The target is a DUF5615 family PIN-like protein from Argonema.

Target sequence: MKLLLDECIDRKLAKEFVGYEVKTVSQMGWAGTKNGQLLALAAAEFDIFITVDRNLSFQQNLPEFDIAVIVLQASSNRLADLTPLIPKVLGALPTAINGQAIVIGK

Starting nanobody, numbered sequentially along the chain: EVQLVESGGGLVQPGGSLRLSCTASGMTGSINAMGWYRQAPGNQRELAATIYSSGRTFYADSVKGRFTISRDKNTVYLQMNSLKPEDTAVYYCHLLERIGRGWVRFYWGQGTQVTVSS

Folding the sequences together gives this model.
Amino acid sequence: MKLLLDECIDRKLAKEFVGYEVKTVSQMGWAGTKNGQLLALAAAEFDIFITVDRNLSFQQNLPEFDIAVIVLQASSNRLADLTPLIPKVLGALPTAINGQAIVIGK
Amino acid sequence: EVQLVESGGGLVQPGGSLRLSCTASGMTGSINAMGWYRQAPGNQRELAATIYSSGRTFYADSVKGRFTISRDKNTVYLQMNSLKPEDTAVYYCHLLERIGRGWVRFYWGQGTQVTVSS
């Protein structure tokens, strides 16, 4: 299972996904790519896209993509605020379905 | 605010049975799925069973044939038969609340302890 972390997520968060292949948008050279184009690129190579962006464009287009989305809903994008959500993210990965977004909050 | 209230945990001997229940309240959307995670001491919390609104079920390999999940409205049940010491864990109720087309929100309850010991 291959995970893609959105550009805005601190890359240190990748260490929390032991046993998964994890890349960031920046590591793939996809920084600045618009959301619809990013999801199309990601769907070709990844199983899960992890983001903090609750943008409605994702909501409108998700059923058309062969990738599952996890949306982190925290008070900020700082590592200290995202790290507490990791247990729920790890629990949600087995339930992830292509074209579905799972919102994970505190 | 969504609340998940588990009950039915306890101490049982190997080969025994327990029935867990969990009631969800405070949702604004419909139920996409309910289920159970479990966490043994020193382990990560893991999915044990899920029932979807369609009626489709999922079971972890470690519980297949021994556990049965069912749902009646906002209450999910886990019938646990032929219990083994390896089933000792805190069992957490789980909810996926539908909040939009293709969008769900993930919840866990506070957990109920199941102890299987001889």
């Amino acid at each position: 299972m291959k995970l893609l972390l959105d550009e805005c997520i601190d890359r240190k968060l990748a260490k929390e996904f032991v046993g998964y292949e994890v890349k960031t948008v920046s590591q793939m050279g996809w920084a600045g790519t618009k959301n619809g184009q990013l999801l199309a690129l990601a769907a070709a190579e990844f199983d899960i896209f992890i983001t903090v962006d609750r943008n409605l464009s994702f909501q409108q287009n998700l059923p058309e993509f062969d990738i599952a989305v996890i949306v982190l809903q925290a008070s900020s994008n700082r590592l200290a605020d995202l790290t507490p959500l990791i247990p729920k993210v790890l629990g949600a990965l087995p339930t992830a379905i292509n074209g579905q977004a799972i919102v994970i909050g505190k | 605010e969504v609340q998940l209230v588990e009950s039915g945990g306890g101490l049982v001997q190997p080969g025994g049975s327990l029935r867990l229940s969990c009631t969800a309240s405070g949702m604004t959307g419909s139920i996409n799925a309910m289920g159970w995670y479990r966490q043994a001491p020193g382990n990560q919390r893991e999915l044990a069973a899920t029932i979807y609104s369609s009626g489709r079920t999922f079971y972890a390999d470690s519980v297949k044939g021994r556990f049965t999940i069912s749902r009646d409205k906002n209450t999910v049940y886990l019938q646990m038969n032929s219990l083994k010491p390896e089933d000792t864990a805190v069992y957490y109720c789980h909810l996926l609340e539908r909040i939009g087309r293709g969008w769900v929100r993930f919840y866990w309850g506070q957990g109920t302890q199941v102890t299987v010991s001889s």

All structures and changes in binding described here are computed predictions, not measurements.

Proline in place of the binder's Arg98, with leucine in place of Trp103, is predicted to impair binding severely. In the binder's CDR3 loop, Trp103 lies against target Phe58, Gln59, Leu62, Val71, Ala101 and Val103, whereas leucine reaches only target Ser57, Ala101 and Val103. Position 98 has no lasting contact either way, but proline may distort the loop, so the smaller footprint need not be the cause.

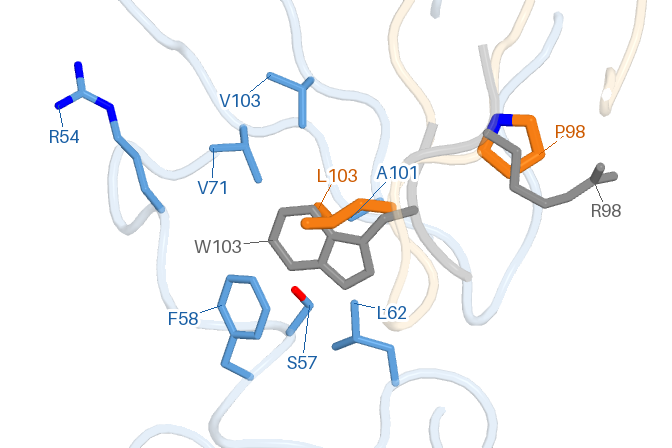
Leucine in place of Trp103 and proline in place of Arg98, near target Phe58 and Val71, with old side chains gray, new ones orange and target residues blue. The close-ups each come from a single predicted structure, whose polar contacts are dashed; the text follows the consensus of the predictions, so the two can differ.

Should prolines be put in place of Gly102 and Val104, recognition is expected to deteriorate sharply. Both original residues hydrogen-bond to a target strand, backbone to backbone: Gly102 with target Ala101, and Val104 with target Ala101 and Val103. The candidate has no reliable bound structure, plausibly because proline lacks the amide hydrogen used in strand pairing.

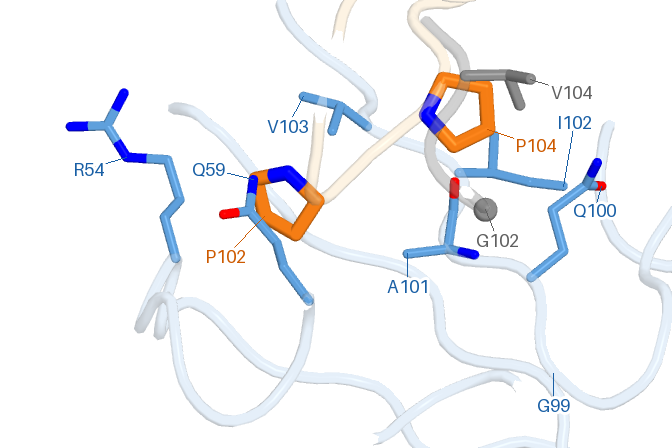
Prolines in place of Gly102 and Val104, overlaid on the earlier pose beside target Ala101 and Val103.

With asparagine in place of Gly102 and tyrosine in place of Arg105, the modelled binder holds the target more firmly, and this becomes the working design. Asn102 keeps the backbone bond and adds contact with target Pro63. Tyr105, like the arginine, hydrogen-bonds to target Gln73 and rests on target Val103. The added contact may help, though neither replacement is tested alone.

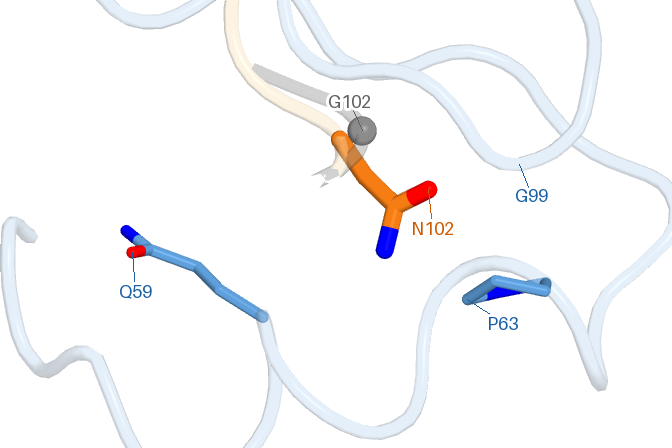
Asparagine in place of Gly102, near target Gln59 and Pro63.

If glycine is introduced in place of Asn32, alanine in place of Val104 and histidine in place of Tyr105, the predicted verdict is severe impairment. The candidate cannot be placed with confidence. Val104 normally sits against target Gln100 and Ile102, and alanine may be too short to cover them.

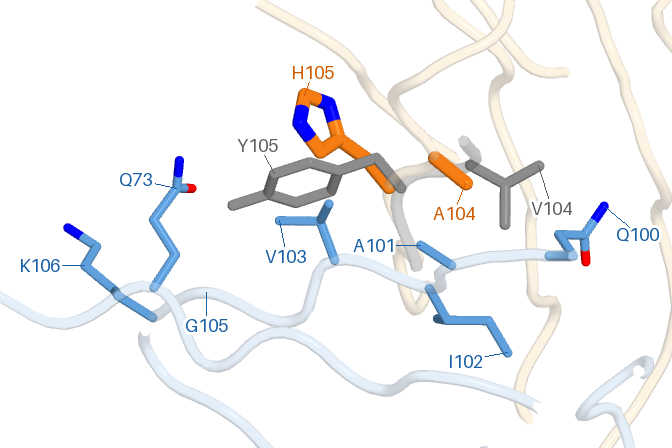
Alanine in place of Val104 and histidine in place of Tyr105, overlaid on the earlier pose near target Gln73 and Ile102.

Leucine in place of Tyr52, with tyrosine in place of Phe106, is predicted to weaken binding greatly. Tyr52 only grazes target Ile97, but Phe106 nestles among target Lys88, Gly91, Ala92 and Ile102 while pairing with the backbone of target Val103. No dependable complex emerges; an added hydroxyl may be costly in that largely nonpolar site.

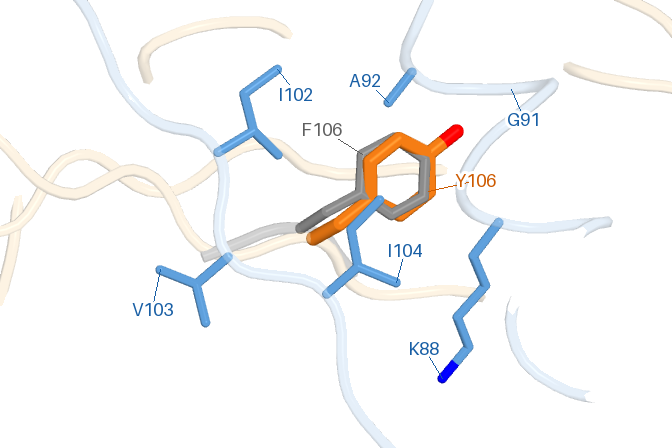
Tyrosine in place of Phe106, among target Lys88, Ala92 and Ile102.

Should phenylalanine go in place of Ile99 and tryptophan in place of Phe106, computed recognition falls steeply. Ile99 ordinarily leans on target Val103. Both replacements add bulk at existing contacts, so crowding is plausible, although the candidate's position is too uncertain to show it.

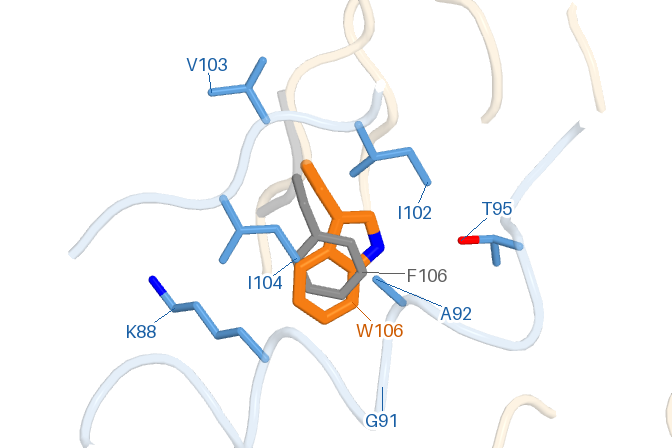
Tryptophan in place of Phe106, near target Gly91, Ala92 and Ile102.

With glutamate in place of Val104 and glutamine in place of Phe106, the binder is expected to hold the target far less firmly. There is no trustworthy bound arrangement. Both original side chains cover target Ile102, a hydrocarbon surface that would offer polar groups little in return for shedding water.

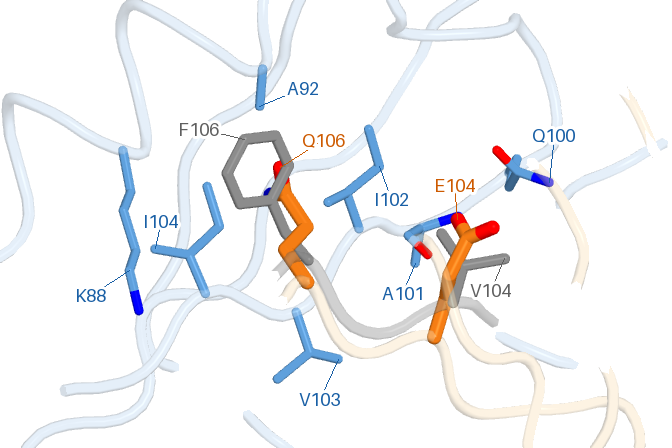
Glutamate in place of Val104 and glutamine in place of Phe106, overlaid on the earlier pose around target Ile102.

If isoleucine is introduced in place of Thr57 and valine in place of Trp103, the prediction is improvement, and both are carried forward. Position 57 has no persistent contact before or after. Trp103 touches target Leu56, Val71, Ala101 and Val103 and hydrogen-bonds to target Gln59; valine instead meets target Ser57, Phe58 and Ala101. The binder's Tyr105 also loses its bond to target Gln73. These contacts do not explain the gain, though valine's preference for extended backbones might favor strand pairing.

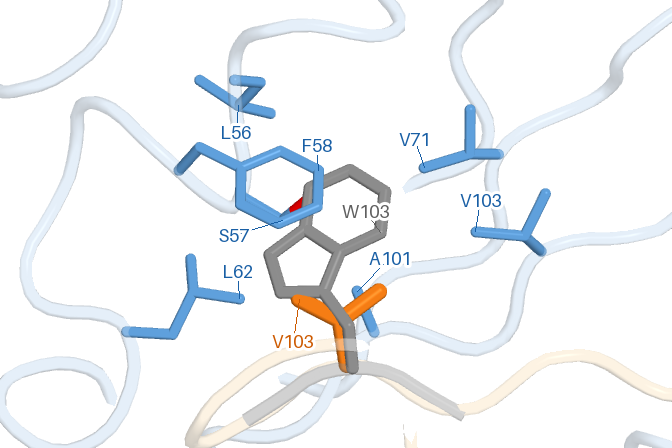
Valine in place of Trp103, near target Ser57, Phe58 and Ala101.

Glycine in place of Ser30, arginine in place of Tyr52 and threonine in place of Arg98 together improve predicted binding, and all join the working design. Where Tyr52 in CDR2 only brushes target Thr95, arginine hydrogen-bonds to that residue's backbone and lies against target Ile97. Its long chain and donor-rich tip suit both roles. Positions 30 and 98 still lack stable contacts, but may contribute indirectly.

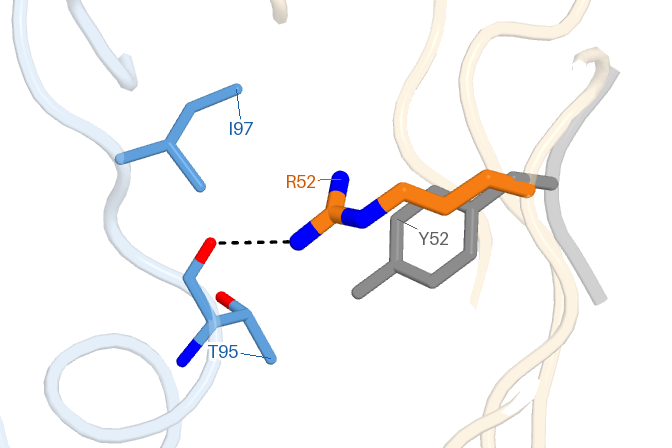
Arginine in place of Tyr52, beside target Thr95 and Ile97.

Should asparagine be put in place of Gly100 and leucine in place of Val104, recognition is predicted to deteriorate. Position 100 skims target Phe58 either way. Leucine retains the backbone bonds and contact with target Ile102 but loses target Gln100, while the binder's Ile99 leaves target Val103. This suggests that shape matters here as well as hydrophobicity.

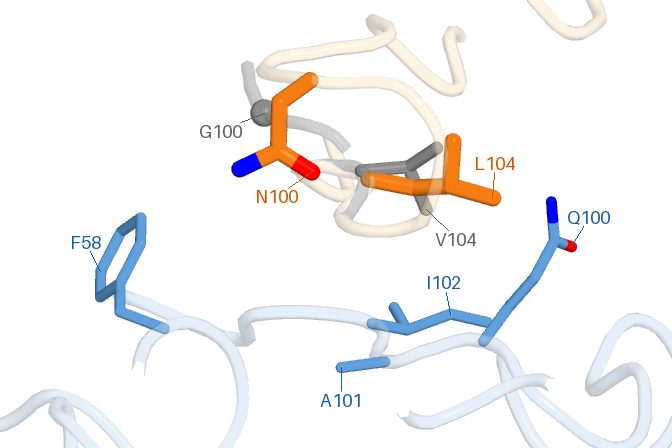
Leucine in place of Val104 and asparagine in place of Gly100, near target Phe58 and Ile102.

With proline in place of Val104 and aspartate in place of Phe106, the modelled grip is much weaker. The candidate finds no convincing placement. Proline presumably interrupts the strand pairing, while aspartate would bring a charge to where Phe106 covers target Ala92, Ile102 and Ile104.

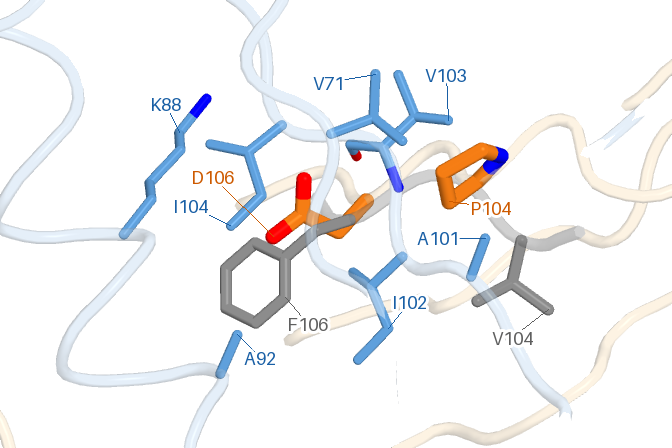
Proline in place of Val104 and aspartate in place of Phe106, overlaid on the earlier pose near target Ile102 and Ile104.

If tryptophan goes in place of Gly100, histidine in place of Tyr105 and tyrosine in place of Phe106, the computed result is a large impairment. Trp100 settles against target Phe58, and His105 stays on target Val103. The binder's Leu47 gains target Pro94, and its Asn102 bonds to the backbone of target Gly99. Tyr106, however, loses target Lys88, Gly91 and Ile104, which may outweigh those additions.

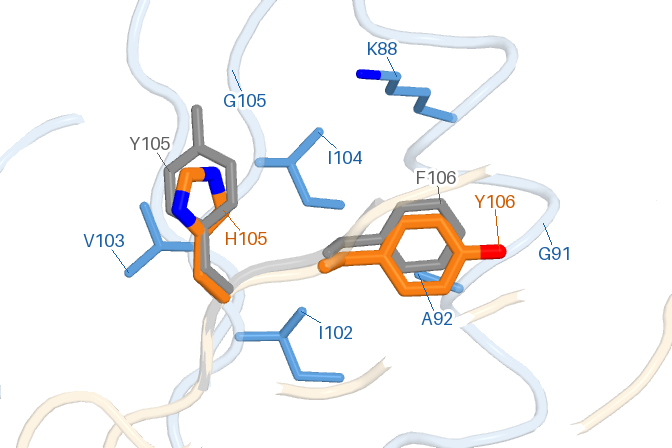
Tyrosine in place of Phe106 and histidine in place of Tyr105, near target Lys88, Gly91 and Val103.

Phenylalanine in place of Asn32, serine in place of Gly100 and isoleucine in place of Phe106 are expected to impair binding badly. The bound structure is uncertain. Of the residues replaced, only Phe106 has more than a glancing contact, and isoleucine, though nonpolar, may be a poor substitute for its flat ring.

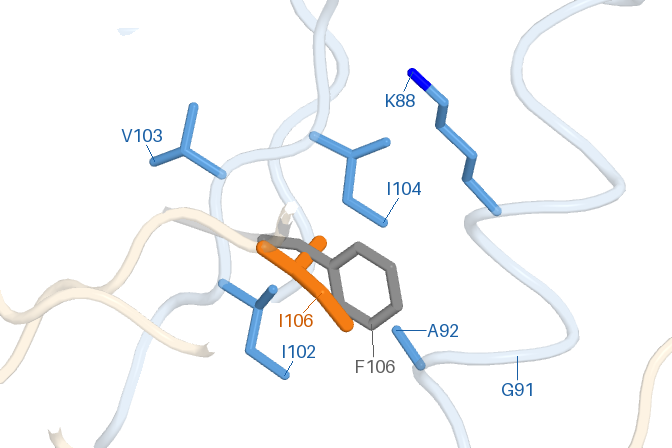
Isoleucine in place of Phe106, among target Ala92, Ile102 and Ile104.

Should arginine stand in place of Asn32, isoleucine in place of Leu96 and serine in place of Phe106, predicted recognition worsens greatly. No reliable complex is obtained. Asn32 and Leu96 merely brush target Gln100 and Ile102, respectively, so trading the phenyl ring for a small polar group is the likelier cause.

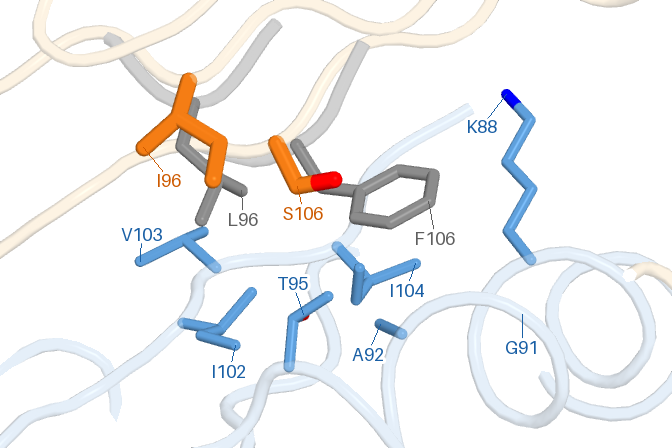
Serine in place of Phe106 and isoleucine in place of Leu96, near target Ala92 and Ile102.

With tryptophans in place of Gly100 and Val104 and tyrosine in place of Asn102, the binder is predicted to hold far more loosely. Trp100 rests on target Phe58, and Tyr102 adds target Leu62, Gln100 and a bond to the backbone of target Gln60. Trp104 keeps the strand pairing but loses target Ile102, a contact that may matter more than those gained.

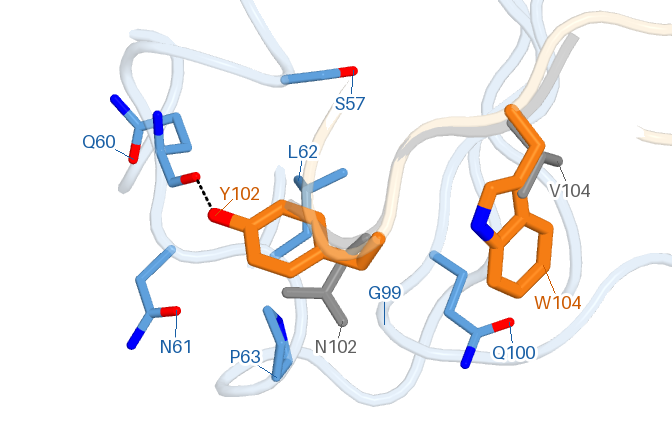
Tyrosine in place of Asn102 and tryptophan in place of Val104, near target Gln60, Pro63 and Gln100.

If leucine is introduced in place of Asn32 and serines in place of Thr50 and Val104, the forecast is much poorer binding. Contacts at positions 32 and 50 remain marginal or absent. Ser104 preserves the backbone bonds but gives up target Gln100 and Ile102, and the binder's Ile99 loses target Val103. New contacts from the binder's Leu96, Arg101 and Asn102 do not compensate, suggesting that strand pairing needs side-chain support.

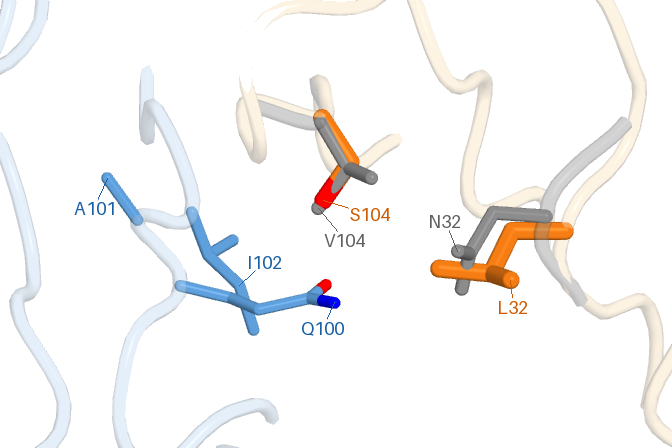
Serine in place of Val104 and leucine in place of Asn32, beside target Gln100 and Ile102.

Lysine in place of Arg52, leucine in place of Gly100 and threonine in place of Val104 sharply reduce predicted binding. With no credible placement, the cause stays open. Threonine resembles valine in shape but would bring a hydroxyl near target Ile102, and lysine may not reproduce arginine's bond to target Thr95.

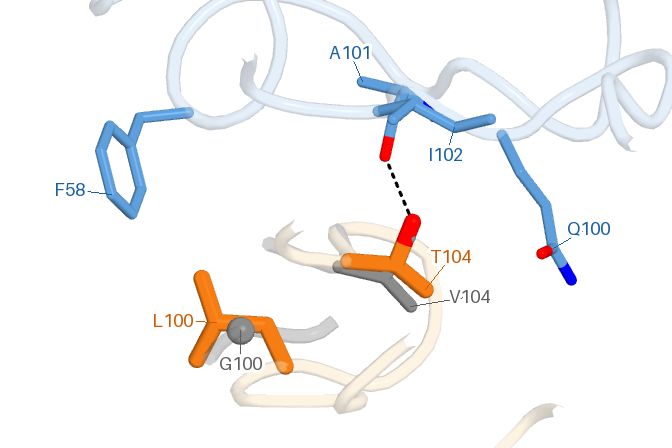
Threonine in place of Val104 and leucine in place of Gly100, near target Phe58 and Ile102.

Should leucine go in place of Asn32 and tyrosine in place of Asn102, recognition is expected to decline steeply. Position 32 still only grazes target Gln100. Tyrosine keeps asparagine's contacts and adds target Ser57, Leu62 and Gln100. Yet the binder's Ile99, Val104 and Phe106 lose target Val103, Gln100 and Ile102, respectively, as though accommodating the ring shifts the loop.

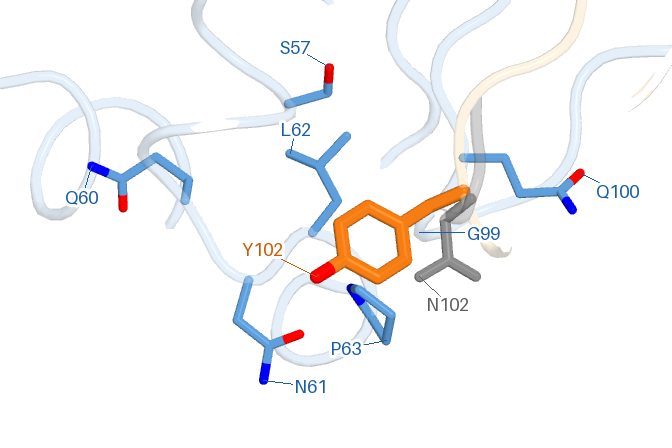
Tyrosine in place of Asn102, near target Ser57, Leu62 and Pro63.

The best design overall carries Gly30, Arg52, Ile57, Thr98, Asn102, Val103 and Tyr105. It is predicted to bind far better than the starting nanobody, with a confidently modelled interface.

Final sequence: EVQLVESGGGLVQPGGSLRLSCTASGMTGGINAMGWYRQAPGNQRELAATIRSSGRIFYADSVKGRFTISRDKNTVYLQMNSLKPEDTAVYYCHLLETIGRNVVYFYWGQGTQVTVSS

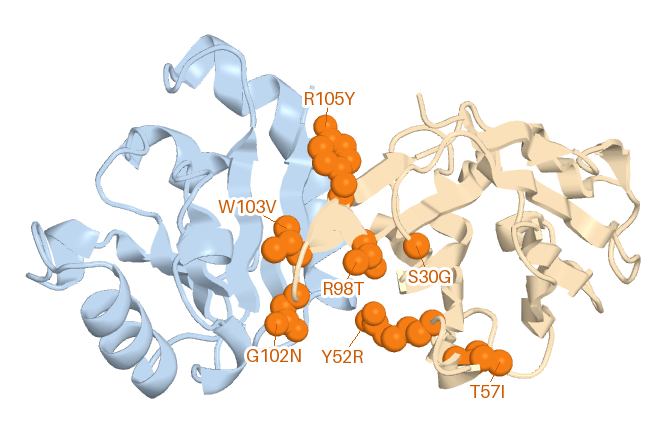
The final complex, with the target pale blue, the binder pale orange and side chains that differ from the start as orange spheres.

The predictions favor a CDR3 whose backbone at positions 102, 104 and 106 pairs with target Ala101 and Val103. Position 104 appears to need compact, nonpolar valine, and position 106 a plain phenyl ring between the target's helix and strand. Every candidate altering either fares worse, although each carries more than one replacement. Asparagine at 102, valine at 103, tyrosine at 105 and arginine at 52 all belong to favored combinations. Around them, the binder's Ile99 covers target Val103, while framework Tyr37 bonds to the backbone of target Gly91 and framework Trp108 rests on target Pro87 and Lys88. The predictions argue against proline in the pairing segment, polar or oversized side chains at 104 and 106, and bulky residues at 100 or 102 if their extra contacts come at the expense of that central fit.